The target is a zinc-binding protein from Eubacteriales.

Target sequence: MDVQKEYERIKALFDGADESQLSLIDGTLWEAARIRVELNSLHEIVKQSGLIKVHPQNPALQKELPVSKLIVKTRANYLNYISKLASLLGKNIDDEDEDLSDYE

Starting nanobody, numbered sequentially along the chain: EVQLVESGGGLVQAGGSLRLFCAASGFDSDALLDAWLRQAPGKRREWVALILDDGRTYYADSVKDRFTISRDNAKNTVSLQMNSLKPEDTAIYFCARIDSDYGPLWGQGTQVTVSS

Structure prediction before any mutation:
């Protein structure tokens, strides 16, 4: 449900693309939407827990919560998929030789 | 509090030029993609130009070589330079942004009218 809604929100930035352009980017749109929903969930966790937990009996002891590393990775992954969407849209006419499969 | 506001729209004669601006305010995070889209009366909205966080740009065929999207990080604005305007460029122009912390955001639009 949330992923479907986010898919439509992202897709709206690419309104006016023809059927072949949309078919080319559709899988990437779904992945970007899924990653956005994951990122939103991680942001909610950070709002509740913060990025670092201080030891309750020894405040000099701190540790980075696992969510801190995951949010950084997830944000970078989101950027990669957004960049891929734009690049695939541009390839419909000008540059069909570039391959974006190198991104994780 | 995050907001995109378009400006610079107006009436211009065919063959003329116009520059649109999109002011971003309230953001303390990274823009991943900024876009301009347009919607002519009675038509579907269509994308016009995109700019990525690394500066790469992409254009719809109908505006390629006539329109230039650019970003001014110091002023936190995105602009669209429109040259060689045609009556078919008449539309409401919207800016939109995909941000690292926010989903897609839209401005309210600015009217561009190109008279023949």
């Amino acid at each position: 449900m949330d992923v479907q809604k986010e898919y439509e929100r992202i897709k709206a930035l690419f309104d006016g693309a023809d059927e072949s352009q949309l078919s080319l980017i559709d899988g990437t749109l779904w992945e970007a939407a899924r990653i956005r929903v994951e990122l939103n969930s991680l942001h909610e966790i950070v709002k509740q827990s913060g990025l670092i937990k201080v030891h309750p009996q020894n405040p000099a002891l701190q540790k980075e919560l696992p969510v801190s590393k995951l949010i950084v990775k997830t944000r970078a992954n989101y950027l990669n998929y957004i960049s891929k969407l734009a690049s695939l849209l541009g390839k419909n006419i000008d540059d069909e030789d570039e391959d974006l499969s190198d991104y994780e | 509090e995050v907001q995109l506001v378009e400006s610079g729209g107006g009436l211009v004669q065919a063959g003329g030029s116009l520059r649109l601006f999109c002011a971003a305010s309230g953001f303390d995070s990274d823009a991943l993609l900024d876009a301009w889209l347009r919607q002519a009366p009675g038509k579907r909205r269509e994308w016009v130009a995109l700019i990525l966080d690394d500066g790469r740009t992409y254009y719809a065929d109908s505006v390629k070589d006539r329109f230039t999207i650019s970003r001014d990080n110091a002023k936190n604005t995105v602009s669209l330079q429109m040259n060689s305007l045609k009556p078919e460029d008449t539309a409401i122009y919207f800016c939109a942004r995909i941000d690292s912390d926010y989903g897609p955001l839209w401005g309210q639009g600015t009217q561009v009218t190109v008279s023949s």

All structures and binding outcomes here come from computational prediction rather than measurement.

## Arginine at 101

The first variant has arginine in place of the binder's Asp101, a CDR3 residue that lies against target His43 and forms a salt bridge with target Arg75. Its predicted binding underperforms the starting design, which remains the incumbent.

Arg101 loses both contacts and makes a backbone hydrogen bond to target Arg36. A positive charge is probably unwelcome so near the target's two arginines.

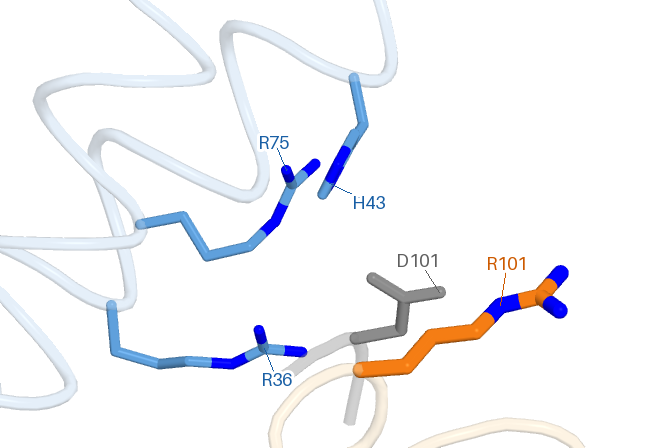
Arginine in place of Asp101 near target Arg36, His43 and Arg75, with the old side chain gray, the new one orange and target residues blue. These views use one predicted model apiece and draw its polar contacts as dashes; the discussion ignores those that don't recur across predictions.

## Tryptophan at 104

Tryptophan goes in place of Pro104, which rests on target Arg9, Ile10 and Leu13 and hydrogen-bonds to Arg9 through its backbone. Next to the incumbent, this variant is predicted to bind far worse, and it is dropped.

The model cannot place it reliably on the target. The bulky ring may not fit, or CDR3 may depend on proline's rigidity.

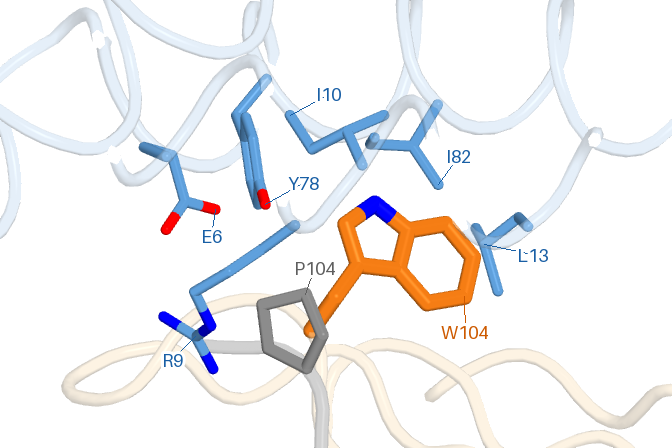
Tryptophan in place of Pro104, with target Arg9, Ile10 and Leu13.

## Isoleucine at 52

In CDR2, isoleucine stands in place of Leu52, which touches target Ser83 and Ala86. This replacement is expected to strengthen the complex, and the variant becomes the incumbent.

Ile52 keeps only Ser83, but other binder residues gain: Asp53 hydrogen-bonds to Ser83, Leu32 reaches target Ile82 and Leu33 reaches target Phe14. Binder Asp99 loses its bond to target Arg36. Branching close to the backbone may seat the loops better against the target's helices.

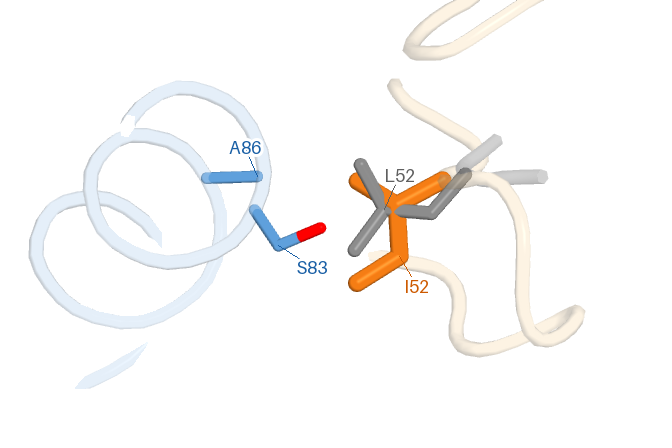
Isoleucine in place of Leu52, with target Ser83 and Ala86.

## Leucine at 98

This variant has leucine in place of Ile98, a CDR3 residue nestled against target Leu13, Tyr78 and Ile82. Its modelled grip loosens sharply, so Ile98 stays.

Leu98 no longer meets Tyr78, and binder Ala96 loses target Leu13. Since the two side chains are isomers, this hydrophobic patch appears to be sensitive to shape.

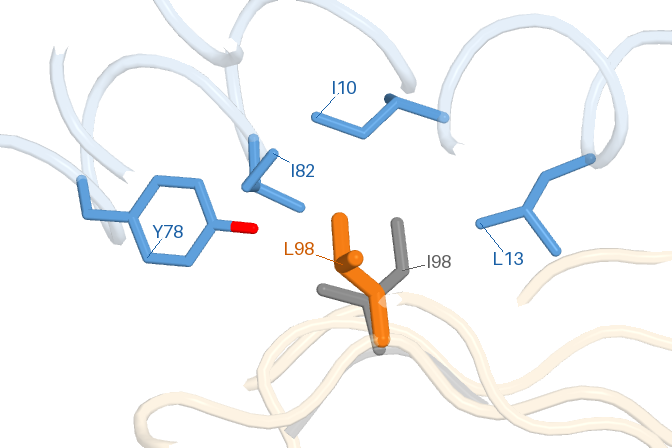
Leucine in place of Ile98, with target Leu13, Tyr78 and Ile82.

## Glutamine at 101

Glutamine goes in place of Asp101, whose contact in the incumbent is the salt bridge with target Arg75. Predicted binding roughly parallels the incumbent, which is kept.

Gln101 lies against target His43 and makes a backbone hydrogen bond to target Arg36, while binder Asp53 loses its bond to target Ser83. The salt bridge seems dispensable when a neutral residue supplies other contacts.

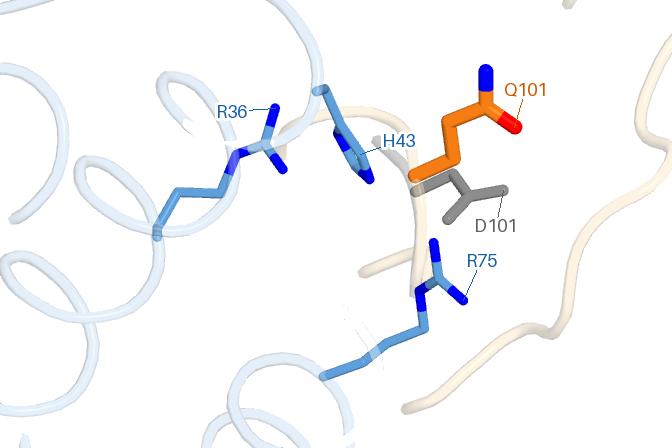
Glutamine in place of Asp101, with target Arg36, His43 and Arg75.

## Histidine at 56

Here histidine is in place of Arg56, a CDR2 residue with no consistent contact with the target. Next to the incumbent, the variant binds worse in the prediction and is set aside.

His56 makes no lasting contact either, and the bond from binder Asp53 to target Ser83 disappears. The contacts at position 56 do not explain the result.

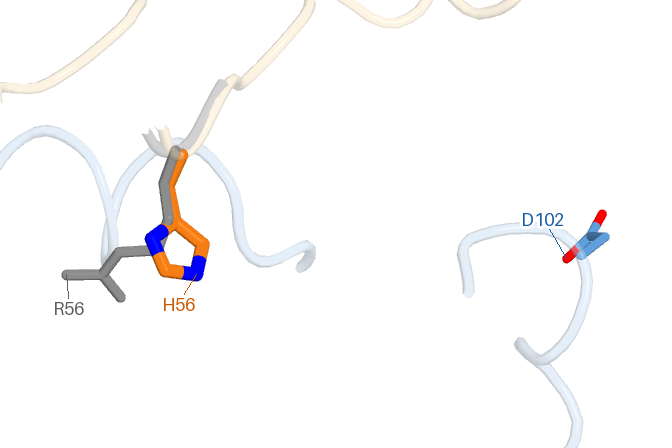
Histidine in place of Arg56, with target Asp102.

## Glutamate at 58

Glutamate stands in place of Tyr58, whose ring in CDR2 covers target Ala86, Ser87 and Gly90. The replacement is expected to weaken the complex and is not kept.

Glu58 touches only Gly90. Binder Arg56 gains hydrogen bonds to target Ser83 and Ser87, but binder Leu33 and Asp53 each lose a contact. These small target residues probably leave a flat surface that suits a ring better than a carboxylate.

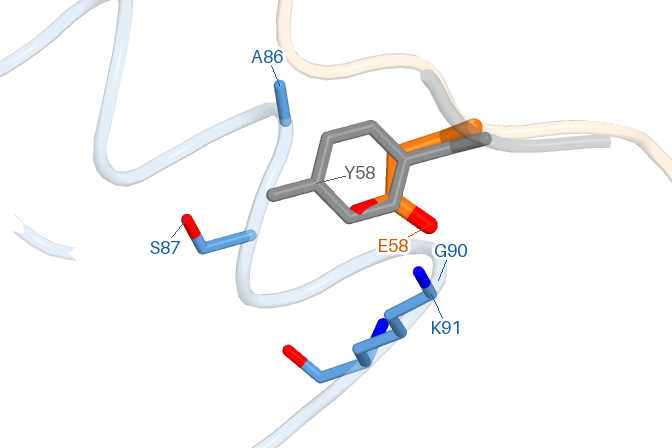
Glutamate in place of Tyr58, with target Ala86, Ser87 and Gly90.

## Glutamine at 102

In CDR3, glutamine goes in place of Tyr102, which only grazes target Arg36. The variant's computed grip loosens, and the incumbent stands.

Gln102 is just as marginal against Arg36, and binder Asp53 loses its bond to target Ser83. Direct contacts offer little explanation, though tyrosine may help hold the loop's shape.

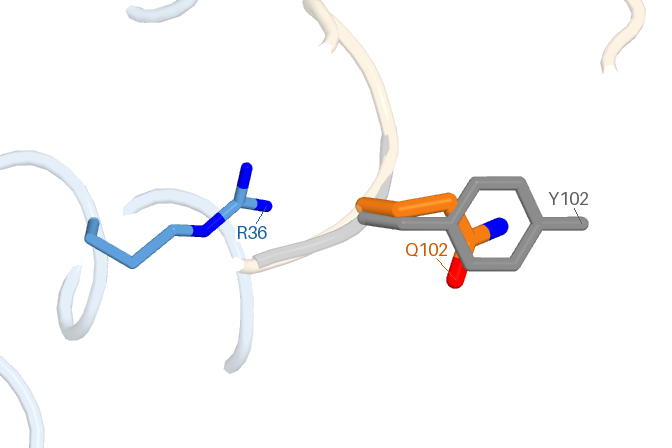
Glutamine in place of Tyr102, with target Arg36.

## Isoleucine at 58

This variant has isoleucine in place of Tyr58, the ring over target Ala86, Ser87 and Gly90. Its predicted binding underperforms the incumbent by a wide margin, so Tyr58 stays.

No dependable bound arrangement emerges. Hydrophobicity alone seems insufficient here, perhaps because a short, branched side chain cannot span the surface that tyrosine covers.

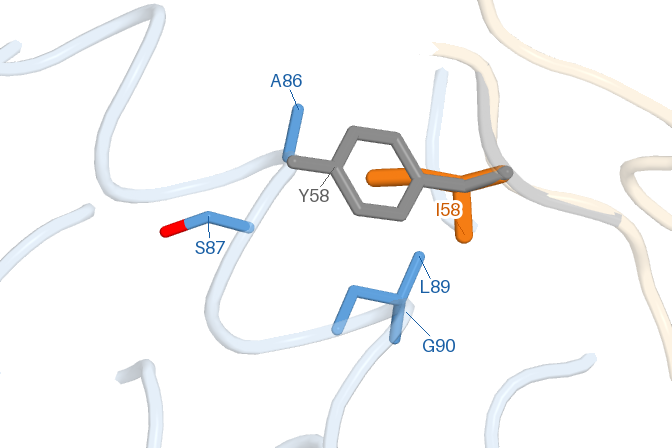
Isoleucine in place of Tyr58, laid onto the earlier design's pose, with target Ala86, Ser87 and Gly90.

## Methionine at 98

Methionine goes in place of Ile98, which contacts target Leu13, Tyr78 and Ile82. Next to the incumbent, the variant is predicted to bind worse and is discarded.

Met98 trades Tyr78 for target Ile10, and binder Asp53, Ala96 and Ser100 each lose a packing contact. The longer, flexible chain probably fits the patch less snugly and disturbs the surrounding interface.

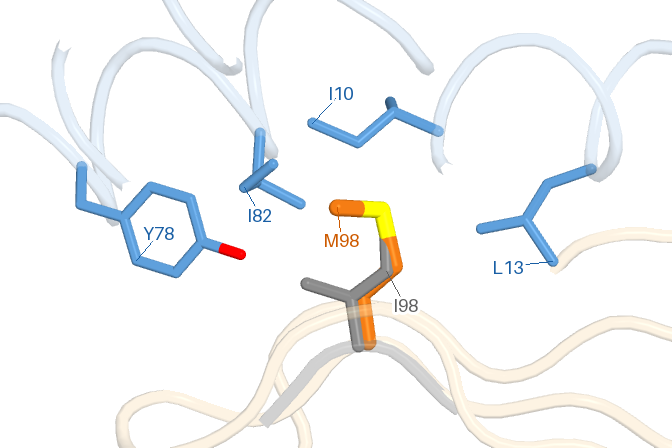
Methionine in place of Ile98, with target Ile10, Leu13, Tyr78 and Ile82.

## Arginine at 58

Arginine stands in place of Tyr58, which lies across target Ala86, Ser87 and Gly90. This is expected to weaken the complex, and the incumbent is unchanged.

Arg58 brushes target Ala86, Ser87, Leu89, Ile93 and Asp95 without settling on any. Binder Ile52 gains Ala86, while binder Asp53 loses its bond to target Ser83. Reach appears to be no substitute for a flat aromatic face.

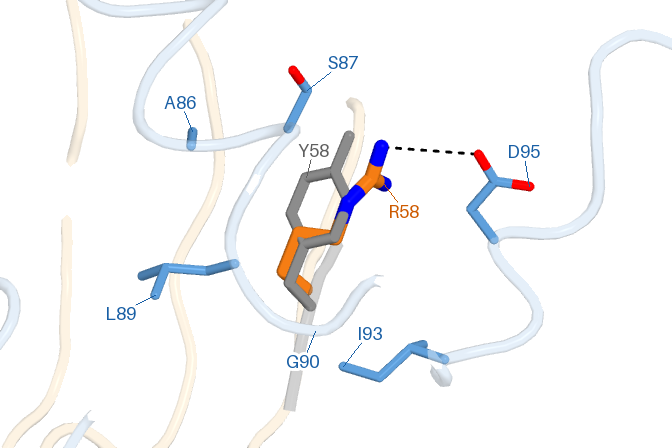
Arginine in place of Tyr58, with target Ala86, Ser87, Leu89, Ile93 and Asp95.

## Methionine at 32

In CDR1, methionine goes in place of Leu32, which sits against target Tyr78, Leu79 and Ile82. The modelled grip neither tightens nor loosens appreciably, so Leu32 is retained.

Met32 touches the same residues, suggesting that this site accepts hydrophobic side chains of differing shape.

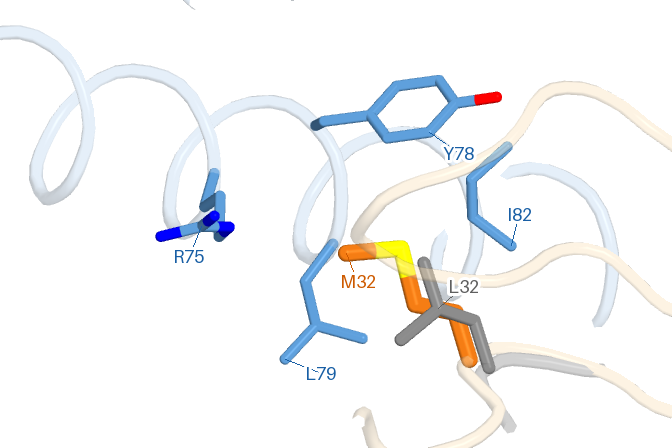
Methionine in place of Leu32, with target Tyr78, Leu79 and Ile82.

## Tryptophan at 101

This variant has tryptophan in place of Asp101, the salt-bridge partner of target Arg75. Its predicted binding outperforms the incumbent, and it is carried forward.

Trp101 leans on target His43 and makes a backbone hydrogen bond to target Arg36. Binder Asp30 and Asp53 now pair with Arg75, and binder Ile52 gains target Ala86, though binder Leu32, Asp53 and Ser100 each lose a contact. Glutamine also reached His43 and Arg36 without a predicted gain, so tryptophan's broad ring or the new salt bridges may make the difference.

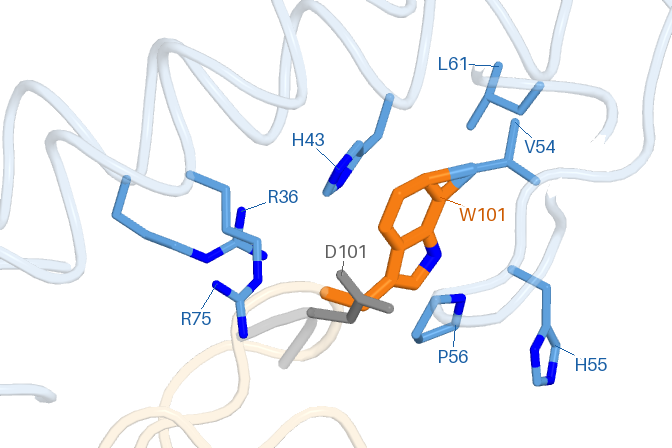
Tryptophan in place of Asp101, with target Arg36, His43 and Arg75.

## Valine at 101

Valine goes in place of the new Trp101, which contacts target His43 and Arg36. Next to the incumbent, this variant binds worse in the model, so tryptophan stays.

Val101 keeps the backbone bond to Arg36 but loses His43. Both salt bridges to target Arg75 vanish, as does the contact between binder Ile52 and target Ala86. Valine is probably too short to do the ring's work.

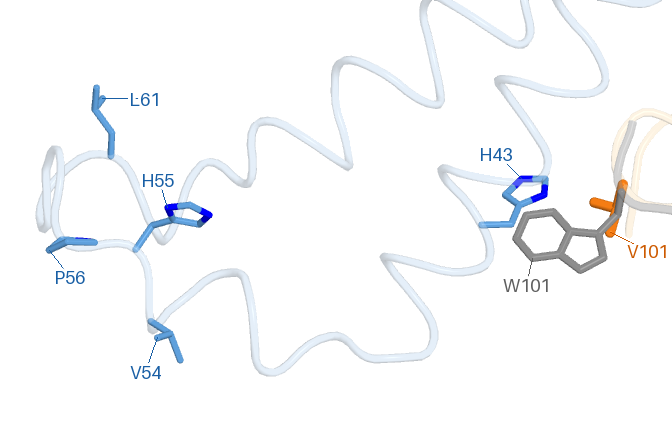
Valine in place of Trp101, with target His43 and the nearby Val54, His55, Pro56 and Leu61.

## Valine at 98

Valine stands in place of Ile98, which meets target Leu13, Tyr78 and Ile82. The replacement is expected to weaken the complex and is not adopted.

Val98 retains all these partners. Elsewhere, binder Leu32 and Pro104 gain contacts, while binder Ile52 loses target Ala86 and binder Asp53 loses target Arg75. With one carbon fewer, valine may fill the same space less completely.

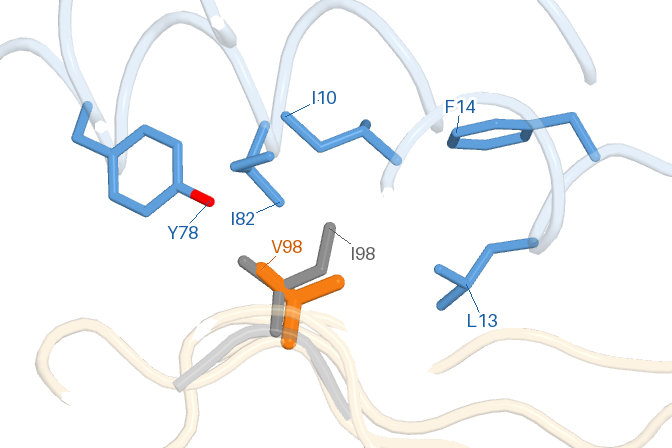
Valine in place of Ile98, with target Leu13, Tyr78 and Ile82.

## Serine at 98

Serine goes in place of Ile98 at the patch formed by target Leu13, Tyr78 and Ile82. The predicted grip loosens greatly, and the incumbent holds.

Ser98 leaves the patch and only skims target Arg36, while contacts shift across the interface. A small polar residue probably leaves this hydrophobic surface poorly covered.

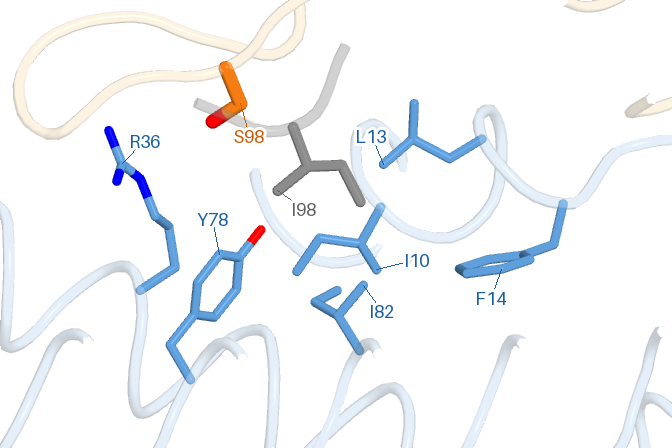
Serine in place of Ile98, with target Leu13, Arg36, Tyr78 and Ile82.

## Tyrosine at 32

This variant has tyrosine in place of Leu32, which now touches target Tyr78 and Leu79. Its predicted binding outperforms the incumbent, and the replacement is kept.

Tyr32 preserves both contacts and adds a hydrogen bond to the backbone of target Arg75. In CDR3, the backbones of Asp99 and Tyr102 gain bonds to target Arg36, and that of Trp101 to target His43. The salt bridges to Arg75 are lost, as is binder Ile52's contact with target Ala86. Tyrosine likely helps by combining packing with a hydroxyl anchor that leucine and methionine lack.

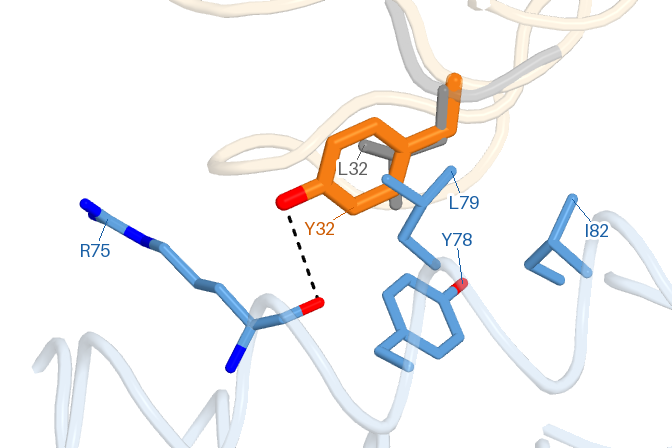
Tyrosine in place of Leu32, with target Arg75, Tyr78 and Leu79.

## What the target wants

The best design overall carries Tyr32, Ile52 and Trp101. It is predicted to bind far better than the starting nanobody, with a confidently modelled interface.

Final sequence: EVQLVESGGGLVQAGGSLRLFCAASGFDSDAYLDAWLRQAPGKRREWVALIIDDGRTYYADSVKDRFTISRDNAKNTVSLQMNSLKPEDTAIYFCARIDSWYGPLWGQGTQVTVSS

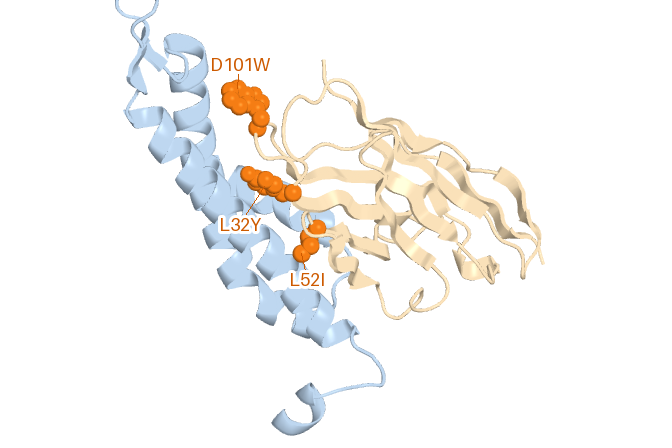
The final complex, with the target pale blue, the binder pale orange and side chains that differ from the start as orange spheres.

The predictions favor a closely fitted hydrophobic center, with binder Ile98 against target Leu13, Tyr78 and Ile82. Around it they favor aromatic rings on the binder: Tyr32 to pack on target Tyr78 and Leu79 and bond to the Arg75 backbone, Tyr58 to cover target Ala86, Ser87 and Gly90, and Trp101 to lie against target His43 and Lys47. Isoleucine is preferred to leucine at binder position 52, beside target Ser83.

The CDR3 backbone hydrogen-bonds to target Arg36, and binder Pro104 rests on target Arg9 and Ile10. The framework also takes part, although no variant tests it: Leu37, Trp47 and Trp106 together cover target Ala12, Leu13, Phe14 and Leu89, while Arg45 and Lys64 pair with target Asp15 and Asp95.

On the binder, the predictions argue against reshaping or shrinking Ile98, charged or branched aliphatic residues at 58, arginine or valine at 101, and tryptophan at 104. They also favor keeping Arg56 and Tyr102, whose side chains seem to matter despite little direct contact. A salt bridge to target Arg75 appears optional, with well-fitted packing and backbone hydrogen bonds the better guide.